Designing a minibinder against TsaE

The target is the tRNA threonylcarbamoyladenosine biosynthesis protein TsaE, from the Bacteroidota/Chlorobiota group.

Target sequence: MEKREKGKGKPKKDVETRRAASSRWEKLFPTETTSPGETRALGERIAAHLTAGDLVALYGDLGAGKTQLAKGIGRGLGVPERDVRSPTFTLVHEHAEGGRLPLYHIDAYRLGDPDELRELGYERYFYGEGVCVVEWPGRIEALLPETAIRLRLSHQGRDKRRIERVEAEGMDG

Starting binder: MSSPARIELTEPVLDRTGEGDVYRVTETLEDGDLRYGIARRHPRNRRRYTIVYINGTIAIIRLPESLQ

Co-folded model of the target and the binder:
């Protein structure tokens, strides 16, 4: 059995390897941040774990840091921070050039109904060659991939934010 | 509900076919910097536009009719 790079000191069993990878995601969360800069830095750390076809769904009230986290994810993929934004009226931004992976940034707050997402051709965003970040995913919850990485951001006073992973079945507890 | 971002569509520009509603786009970012692009109105959804910015970023937006 020839050694491989996957065997660089990793657990000798597949179960341990899968558990360690899952633990890395779980150990990133919950995280508390004390500034927009720290929230962006967390986004860069998240981006290091992302590959083509990944979707990150961001839950939280206005001002909870969703767009700051999206900026950090974008920066980790090579998209300039200023270009990752969620202005009024915008449904989708596509950043297909210049980075490690394309970034698709969707703000679902202003979607009319689920059929609008179909008209936009959402499958290329959710399942394509890039990373998708969805803000305000509530109305489109049923369309999200089962593998979506769901994060809830909440205020903790002043500039403090709490970012935690949530599960789809946890919608009602 | 108000976001700080401002997107202005100005002066309609007919394409060479004369078929589309095409507009110049100026967007003012939160820090005062500007982004420029060209917006084309969707043929069946009068409030939806696709913007191609000079830097290659594409945005899909939906504007209230009062901006027209």
């Amino acid at each position: 059995m020839e050694k491989r790079e996957k065997g660089k000191g990793k657990p000798k069993k597949d179960v341990e390897t899968r558990r360690a990878a899952s633990s890395r995601w779980e150990k990133l969360f919950p995280t508390e941040t004390t500034s927009p800069g720290e929230t962006r830095a967390l986004g860069e750390r998240i981006a290091a774990h992302l590959t083509a076809g990944d979707l990150v769904a961001l839950y939280g009230d206005l001002g909870a840091g969703k767009t700051q986290l999206a900026k950090g994810i974008g920066r980790g993929l090579g998209v300039p921070e200023r270009d990752v934004r969620s202005p009024t009226f915008t449904l989708v931004h596509e950043h297909a050039e210049g980075g490690r992976l394309p970034l698709y940034h969707i703000d679902a707050y202003r979607l009319g109904d689920p059929d609008e997402l179909r008209e936009l051709g959402y499958e290329r965003y959710f399942y394509g060659e890039g990373v998708c970040v969805v803000e305000w995913p509530g109305r489109i919850e049923a369309l999200l991939p089962e593998t979506a990485i769901r994060l809830r951001l909440s205020h903790q006073g002043r500039d403090k934010r709490r970012i935690e992973r949530v599960e789809a079945e946890g919608m009602d507890g | 509900m108000s976001s700080p971002a401002r997107i202005e569509l100005t002066e309609p520009v007919l394409d060479r076919t004369g078929e589309g509603d095409v507009y110049r786009v100026t967007e003012t970012l939160e820090d005062g910097d500007l982004r420029y692009g060209i917006a084309r109105r969707h043929p069946r959804n009068r409030r939806r536009y696709t913007i191609v910015y000079i830097n290659g970023t594409i945005a899909i937006i939906r504007l209230p009719e009062s901006l027209q």

All structures here were predicted, and every verdict on binding was computed from them rather than measured.

The first mutant edited the binder with Pro12Lys/Arg35Val/Arg62Leu. Pro12 had no stable contact, Arg35 formed a salt bridge with target Asp83, and Arg62, on the binder's sixth strand, formed one with target Glu116. The predicted effect was positive, and this became the current lead. Leu62 kept a backbone hydrogen bond to target Phe89 and packed against target Leu91 and Glu116, while binder Arg47 took over the Glu116 bridge. Adding nonpolar contact while preserving that charge pair may have helped.

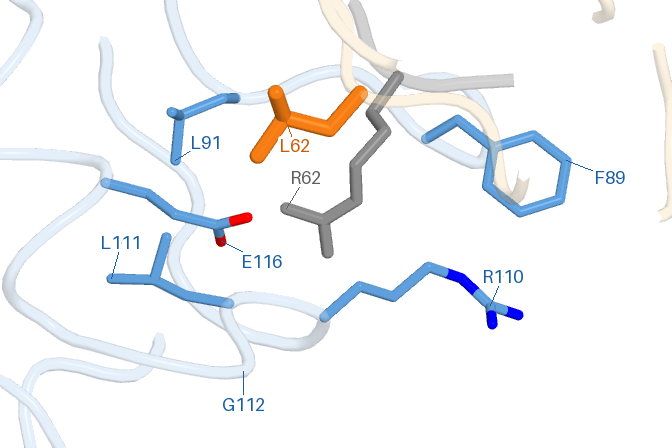
Arg62Leu near target Phe89, Leu91 and Glu116, with the old side chain gray, the new one orange and target residues blue. Dashes in these pictures mark polar contacts in a single prediction; the text goes by what most predictions agree on, which may be fewer bonds.

Thr10Asp/Glu11Asp/Tyr49Phe changed three residues with no lasting hold on the target. The mutant was predicted to bind better and became the current lead. Asp11 lay against target Pro87 and hydrogen-bonded to target Thr88, and binder Leu9 reached target Phe89. The short carboxylate probably helped anchor the binder's loop to the target's.

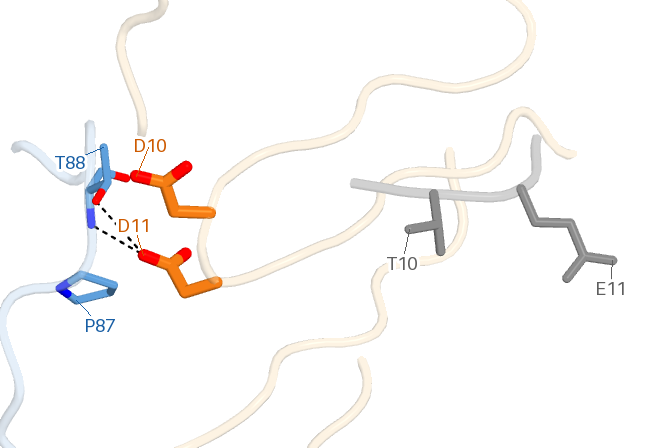
Glu11Asp and Thr10Asp near target Pro87 and Thr88, with the old binder overlaid on the new pose.

In Glu27Pro/Arg48Val/Ile58Val, the original strand residues had bridged to target Arg85, packed against target Leu120 and paired with target Glu94, respectively. By the model, binding became far less likely. Val58 kept its contacts, but the Arg85 bridge vanished and Val48 only grazed Leu120. Proline, lacking a backbone NH, may also have disturbed its strand.

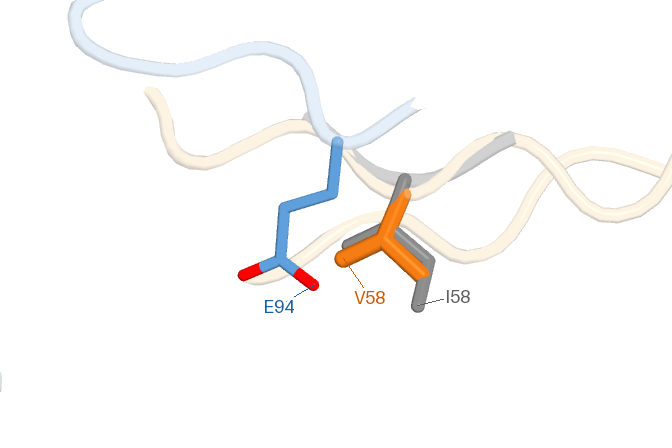
Ile58Val beside target Glu94.

Arg47Thr/Ala59Trp/Leu63Val replaced the partners of target Glu116, His93 and Phe89. The predicted effect was strongly negative. Trp59 added contacts with target Arg85 and Pro87, but the Glu116 bridge and binder Asp11's hydrogen bonds were lost, and Val63 scarcely reached Phe89. The large indole may have crowded the interface.

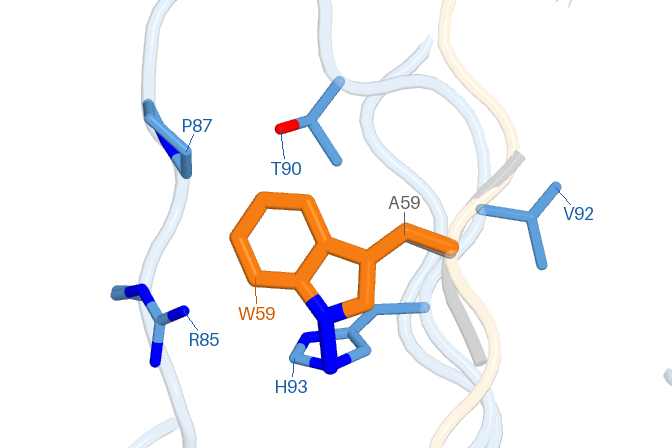
Ala59Trp among target Arg85, Pro87 and His93.

Asp10Pro/Asn45Gly/Tyr53His altered residues that only brushed the target, at Thr88, at Glu119, and at Arg85 and His93, respectively. Predicted binding was much worse, with no reliable placement of the binder. Such light contacts do not explain the result, though proline and glycine could have reshaped their loops.

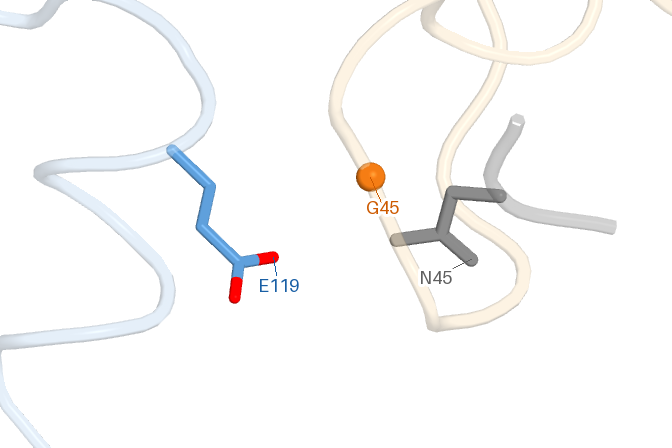
Asn45Gly near target Glu119.

Leu29Lys/Ile58Arg/Ile61Gln exchanged strand residues that had packed against the target: Leu29 on Arg85, Ile58 on Glu94, and Ile61 on Phe89 and Thr90. This mutant was far less likely to bind, by the model, and had no dependable pose. Three nonpolar side chains had turned polar, and Lys29 might have repelled target Arg85.

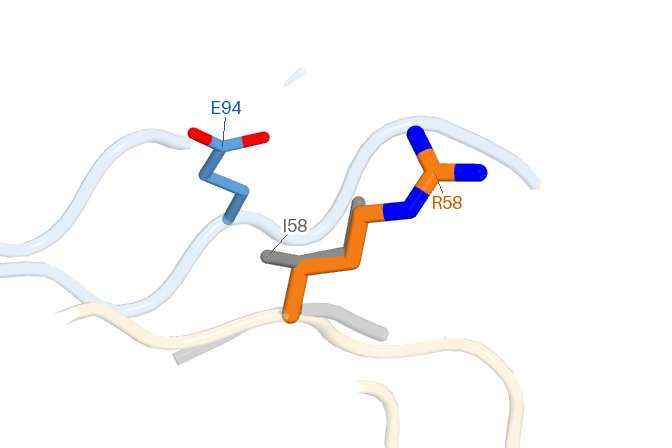
Ile58Arg beside target Glu94.

Next came Leu29Asp/Ile60Tyr/Leu67Val. Leu29 had rested on target Arg85, Ile60 on target Val92 and Leu120, and Leu67 on target Phe89. The predicted effect was negative. Tyr60 kept the backbone pairing and hydrogen-bonded to target Glu94, but the other two positions lost most or all of their contact. One new hydrogen bond apparently could not repay the lost packing.

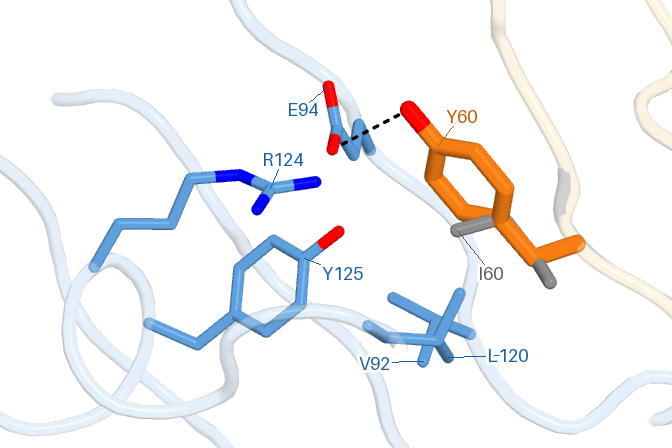
Ile60Tyr near target Val92, Glu94 and Leu120.

Leu9Phe/Glu27Leu/Ile60Glu changed a contact with target Phe89, the bridge to target Arg85 and the packing on target Val92 and Leu120. The mutant was predicted to bind far worse and could not be placed with confidence. A carboxylate at position 60 would likely suit those greasy neighbours poorly, and Leu27 could not form a salt bridge.

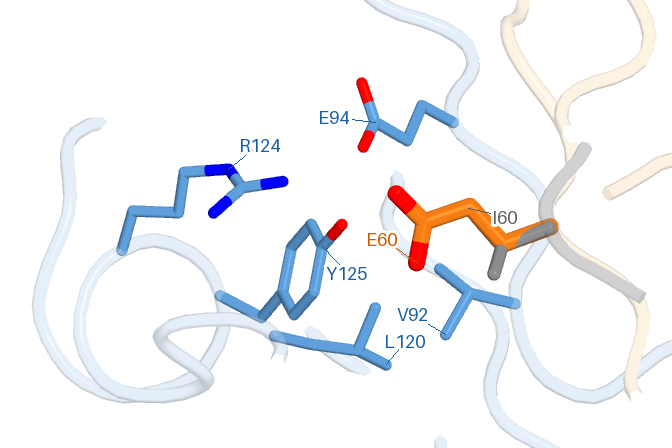
Ile60Glu near target Val92, Glu94 and Leu120, with the mutant overlaid on the earlier pose.

Before Ala5Asp/Lys12Arg/Thr57Asp, Ala5 had no stable contact, Lys12 skimmed the target's loop around Pro87, and Thr57 leaned on target His95. Binding became more likely, by the model, making this the current lead. Arg12 packed on Pro87 and hydrogen-bonded to target Thr90, while Asp57 hydrogen-bonded to target His93 and His95. Binder Asp10 replaced Asp11 as the partner of target Thr88. The new polar contacts plausibly outweighed the repulsion between Asp57 and target Asp83.

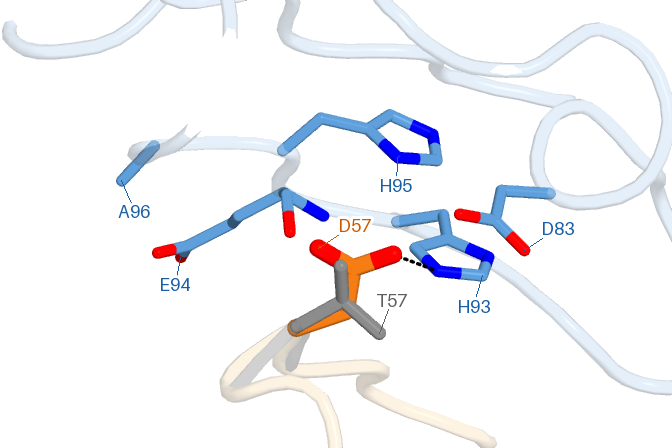
Thr57Asp near target Asp83, His93 and His95.

Arg12Leu/Arg48Asn/Ala59Ile altered the partners of target Thr90 and Leu120, plus an alanine lying lightly against target Val92 and His93. The predicted effect was negative. Ile59 packed more widely, but Leu12 could not hydrogen-bond to Thr90 and Asn48 hardly met Leu120. As with tryptophan, extra contact at position 59 did not appear to offset losses elsewhere.

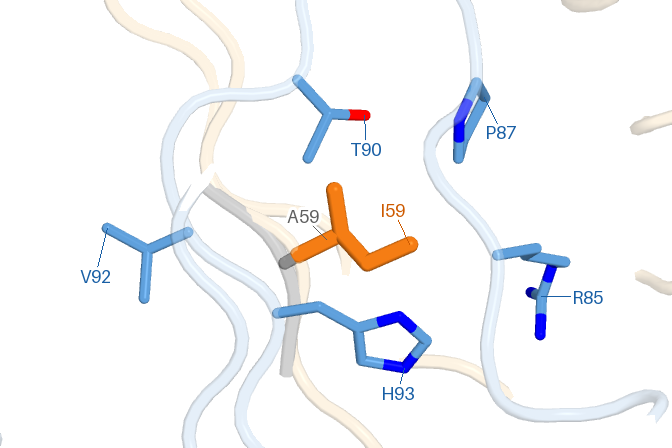
Ala59Ile among target Pro87, Thr90 and His93.

Arg12Ile/Arg47Phe/Asp57Leu replaced the residues bonded to target Thr90, Glu116 and the two histidines. Predicted binding fell sharply, and no trustworthy pose emerged. None of the new side chains could make those polar interactions, which probably explains the fall.

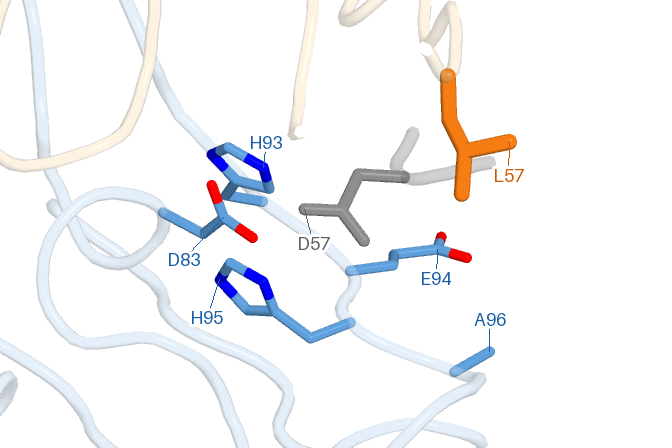
Asp57Leu near target His93 and His95, with the mutant overlaid on the earlier pose.

In Asp11Phe/Ile60Leu/Pro64Ala, the original residues had packed on the target at Pro87, at Val92 and Leu120, and at Phe89, respectively. The mutant was predicted to bind much worse, and its placement was uncertain. Leucine lacks isoleucine's strand-favoring beta branch, but either loop edit could equally have been responsible.

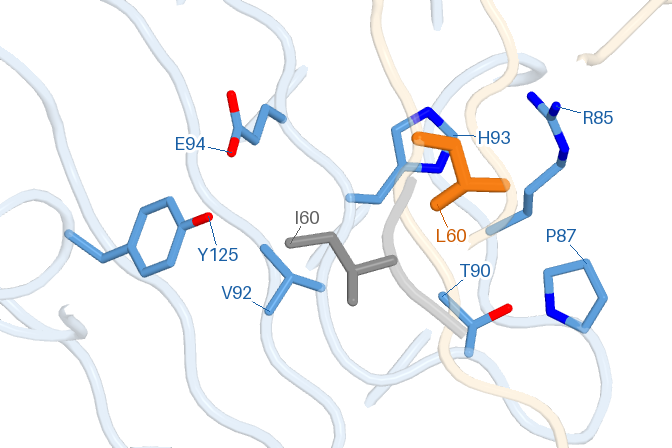
Ile60Leu near target Val92 and Tyr125, with the mutant overlaid on the earlier pose.

Arg47Met/Tyr53Arg/Ala59Leu changed the Glu116 partner and two residues in faint contact with target His93. The predicted effect was strongly negative. The binder shifted, with Met47 against target Glu119, Leu59 against His93 and Arg53 making no lasting contact. Losing the salt bridge and enlarging position 59 had also coincided with a large drop earlier, so either might have been responsible.

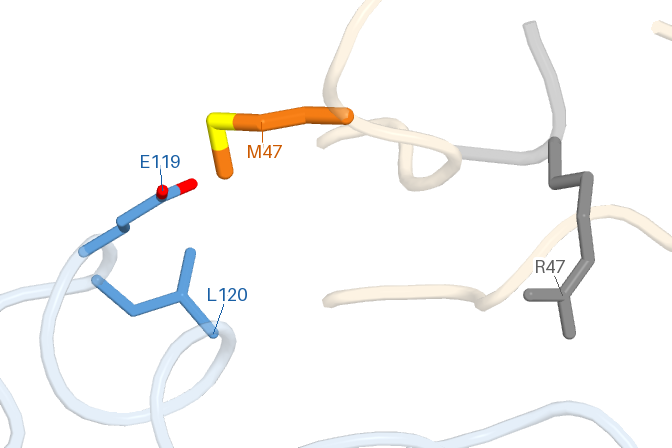
Arg47Met near target Glu119 and Leu120, with the old binder overlaid on the new pose.

Arg44Lys/Asp57Ser/Leu62Gln involved a loop residue without stable contacts, the partner of both target histidines and the leucine against target Glu116. Predicted binding was essentially unchanged, so the current lead stayed. Ser57 kept a hydrogen bond to His93 and removed the like-charge pairing with target Asp83, while Gln62 hydrogen-bonded to Glu116. These gains seemed to balance the lost His95 contact.

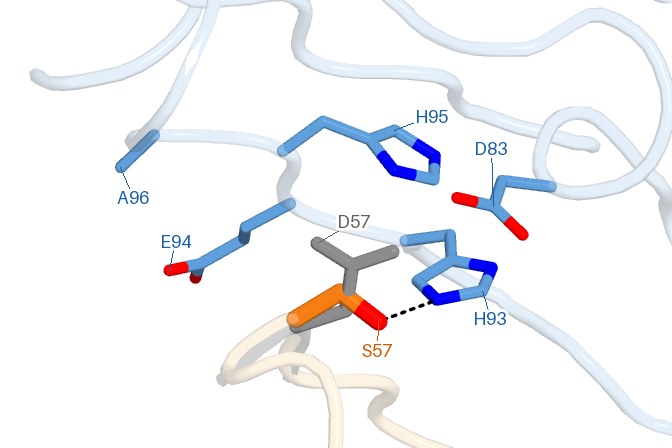
Asp57Ser near target Asp83, His93 and His95.

With Glu27Tyr/Glu30Trp/Ile61Gln, the residues replaced had bridged to target Arg85, grazed target Lys71 and packed on target Phe89 and Thr90. By the model, binding was far less likely, and no convincing pose was found. Every replacement of Glu27 or Ile61 had accompanied a steep drop, suggesting that both mattered, though neither was changed alone.

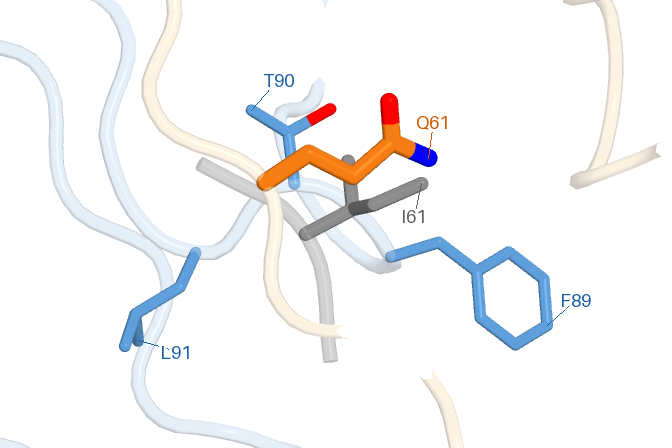
Ile61Gln beside target Phe89 and Thr90.

Asp11Val/Asp31Asn/Arg48Tyr altered the contacts with target Pro87, Arg82 and Leu120. The mutant was predicted to bind far worse. Tyr48 engaged target Leu91, Glu116 and Leu120, but the pose moved, Asn31 lost the Arg82 salt bridge, and binder residues 10 to 12 gave up contacts with the target's loop. Gains on one side seemingly came at the expense of the other.

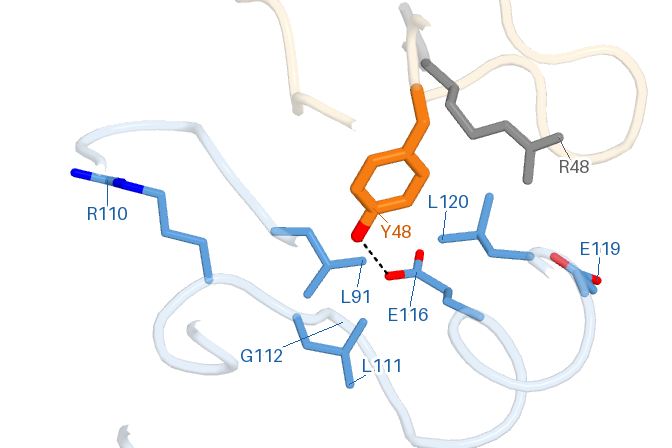
Arg48Tyr among target Leu91, Glu116 and Leu120.

Arg12Val/Asp57Ala/Leu62Tyr replaced the partners of target Thr90, the histidine pair and Glu116. The predicted effect was negative. Tyr62 kept the backbone bond and packed on target Leu91 and Glu116, but Val12 lost contact and Ala57 made no hydrogen bonds. Those polar losses were the likelier cause.

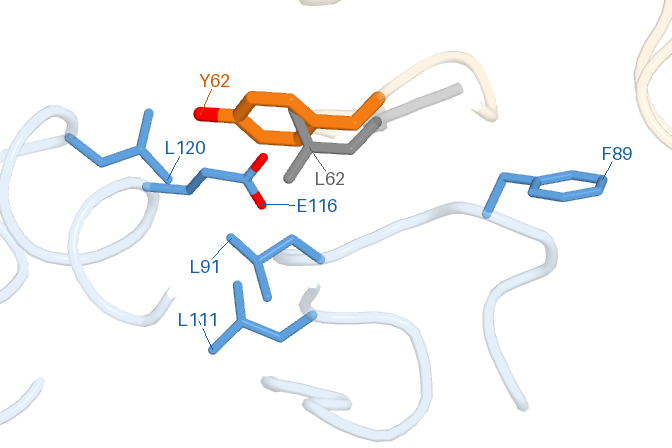
Leu62Tyr near target Phe89, Leu91 and Glu116.

The best design overall was the lead established by Ala5Asp/Lys12Arg/Thr57Asp, which also carried Arg35Val, Arg62Leu, Thr10Asp, Glu11Asp and Tyr49Phe. It was predicted to bind far better than the start, with a confidently modelled interface.

Final binder: MSSPDRIELDDRVLDRTGEGDVYRVTETLEDGDLVYGIARRHPRNRRRFTIVYINGDIAIILLPESLQ

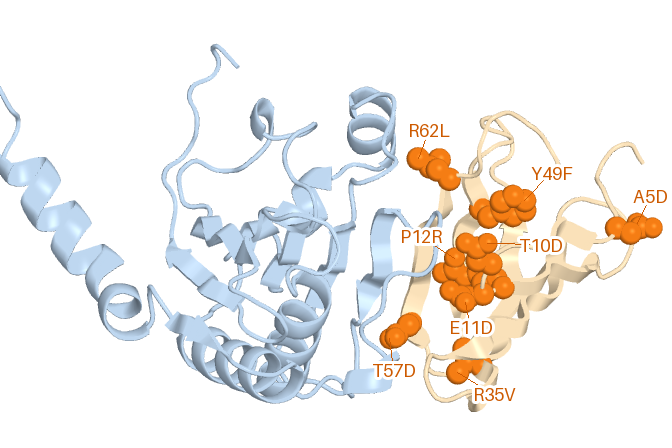
The final complex, with the target pale blue, the binder pale orange and side chains that differ from the start as orange spheres.

Because edits came in threes, the preferences at single positions remain inferences. The predictions favor a binder strand that pairs through positions 58, 60 and 62 with the target backbone from Phe89 to Glu94. They favor isoleucine at binder position 60 against target Val92 and Leu120, and nonpolar residues at 9, 61, 63 and 64 around target Phe89. Position 62 appears to accept leucine or glutamine.

Around that core, the predictions favor acids at binder positions 27, 31 and 33 facing target Arg85 and Arg82, and arginines at 47 for target Glu116 and at 48 against target Leu120. Aspartates at 10 and 11 and arginine at 12 suit the target loop from Pro87 to Thr90, and a small hydrogen-bonding residue at 57 suits target His93 and His95. They disfavor enlarging binder Ala59, making the core isoleucines polar, and trading the surrounding salt bridges and hydrogen bonds for nonpolar side chains.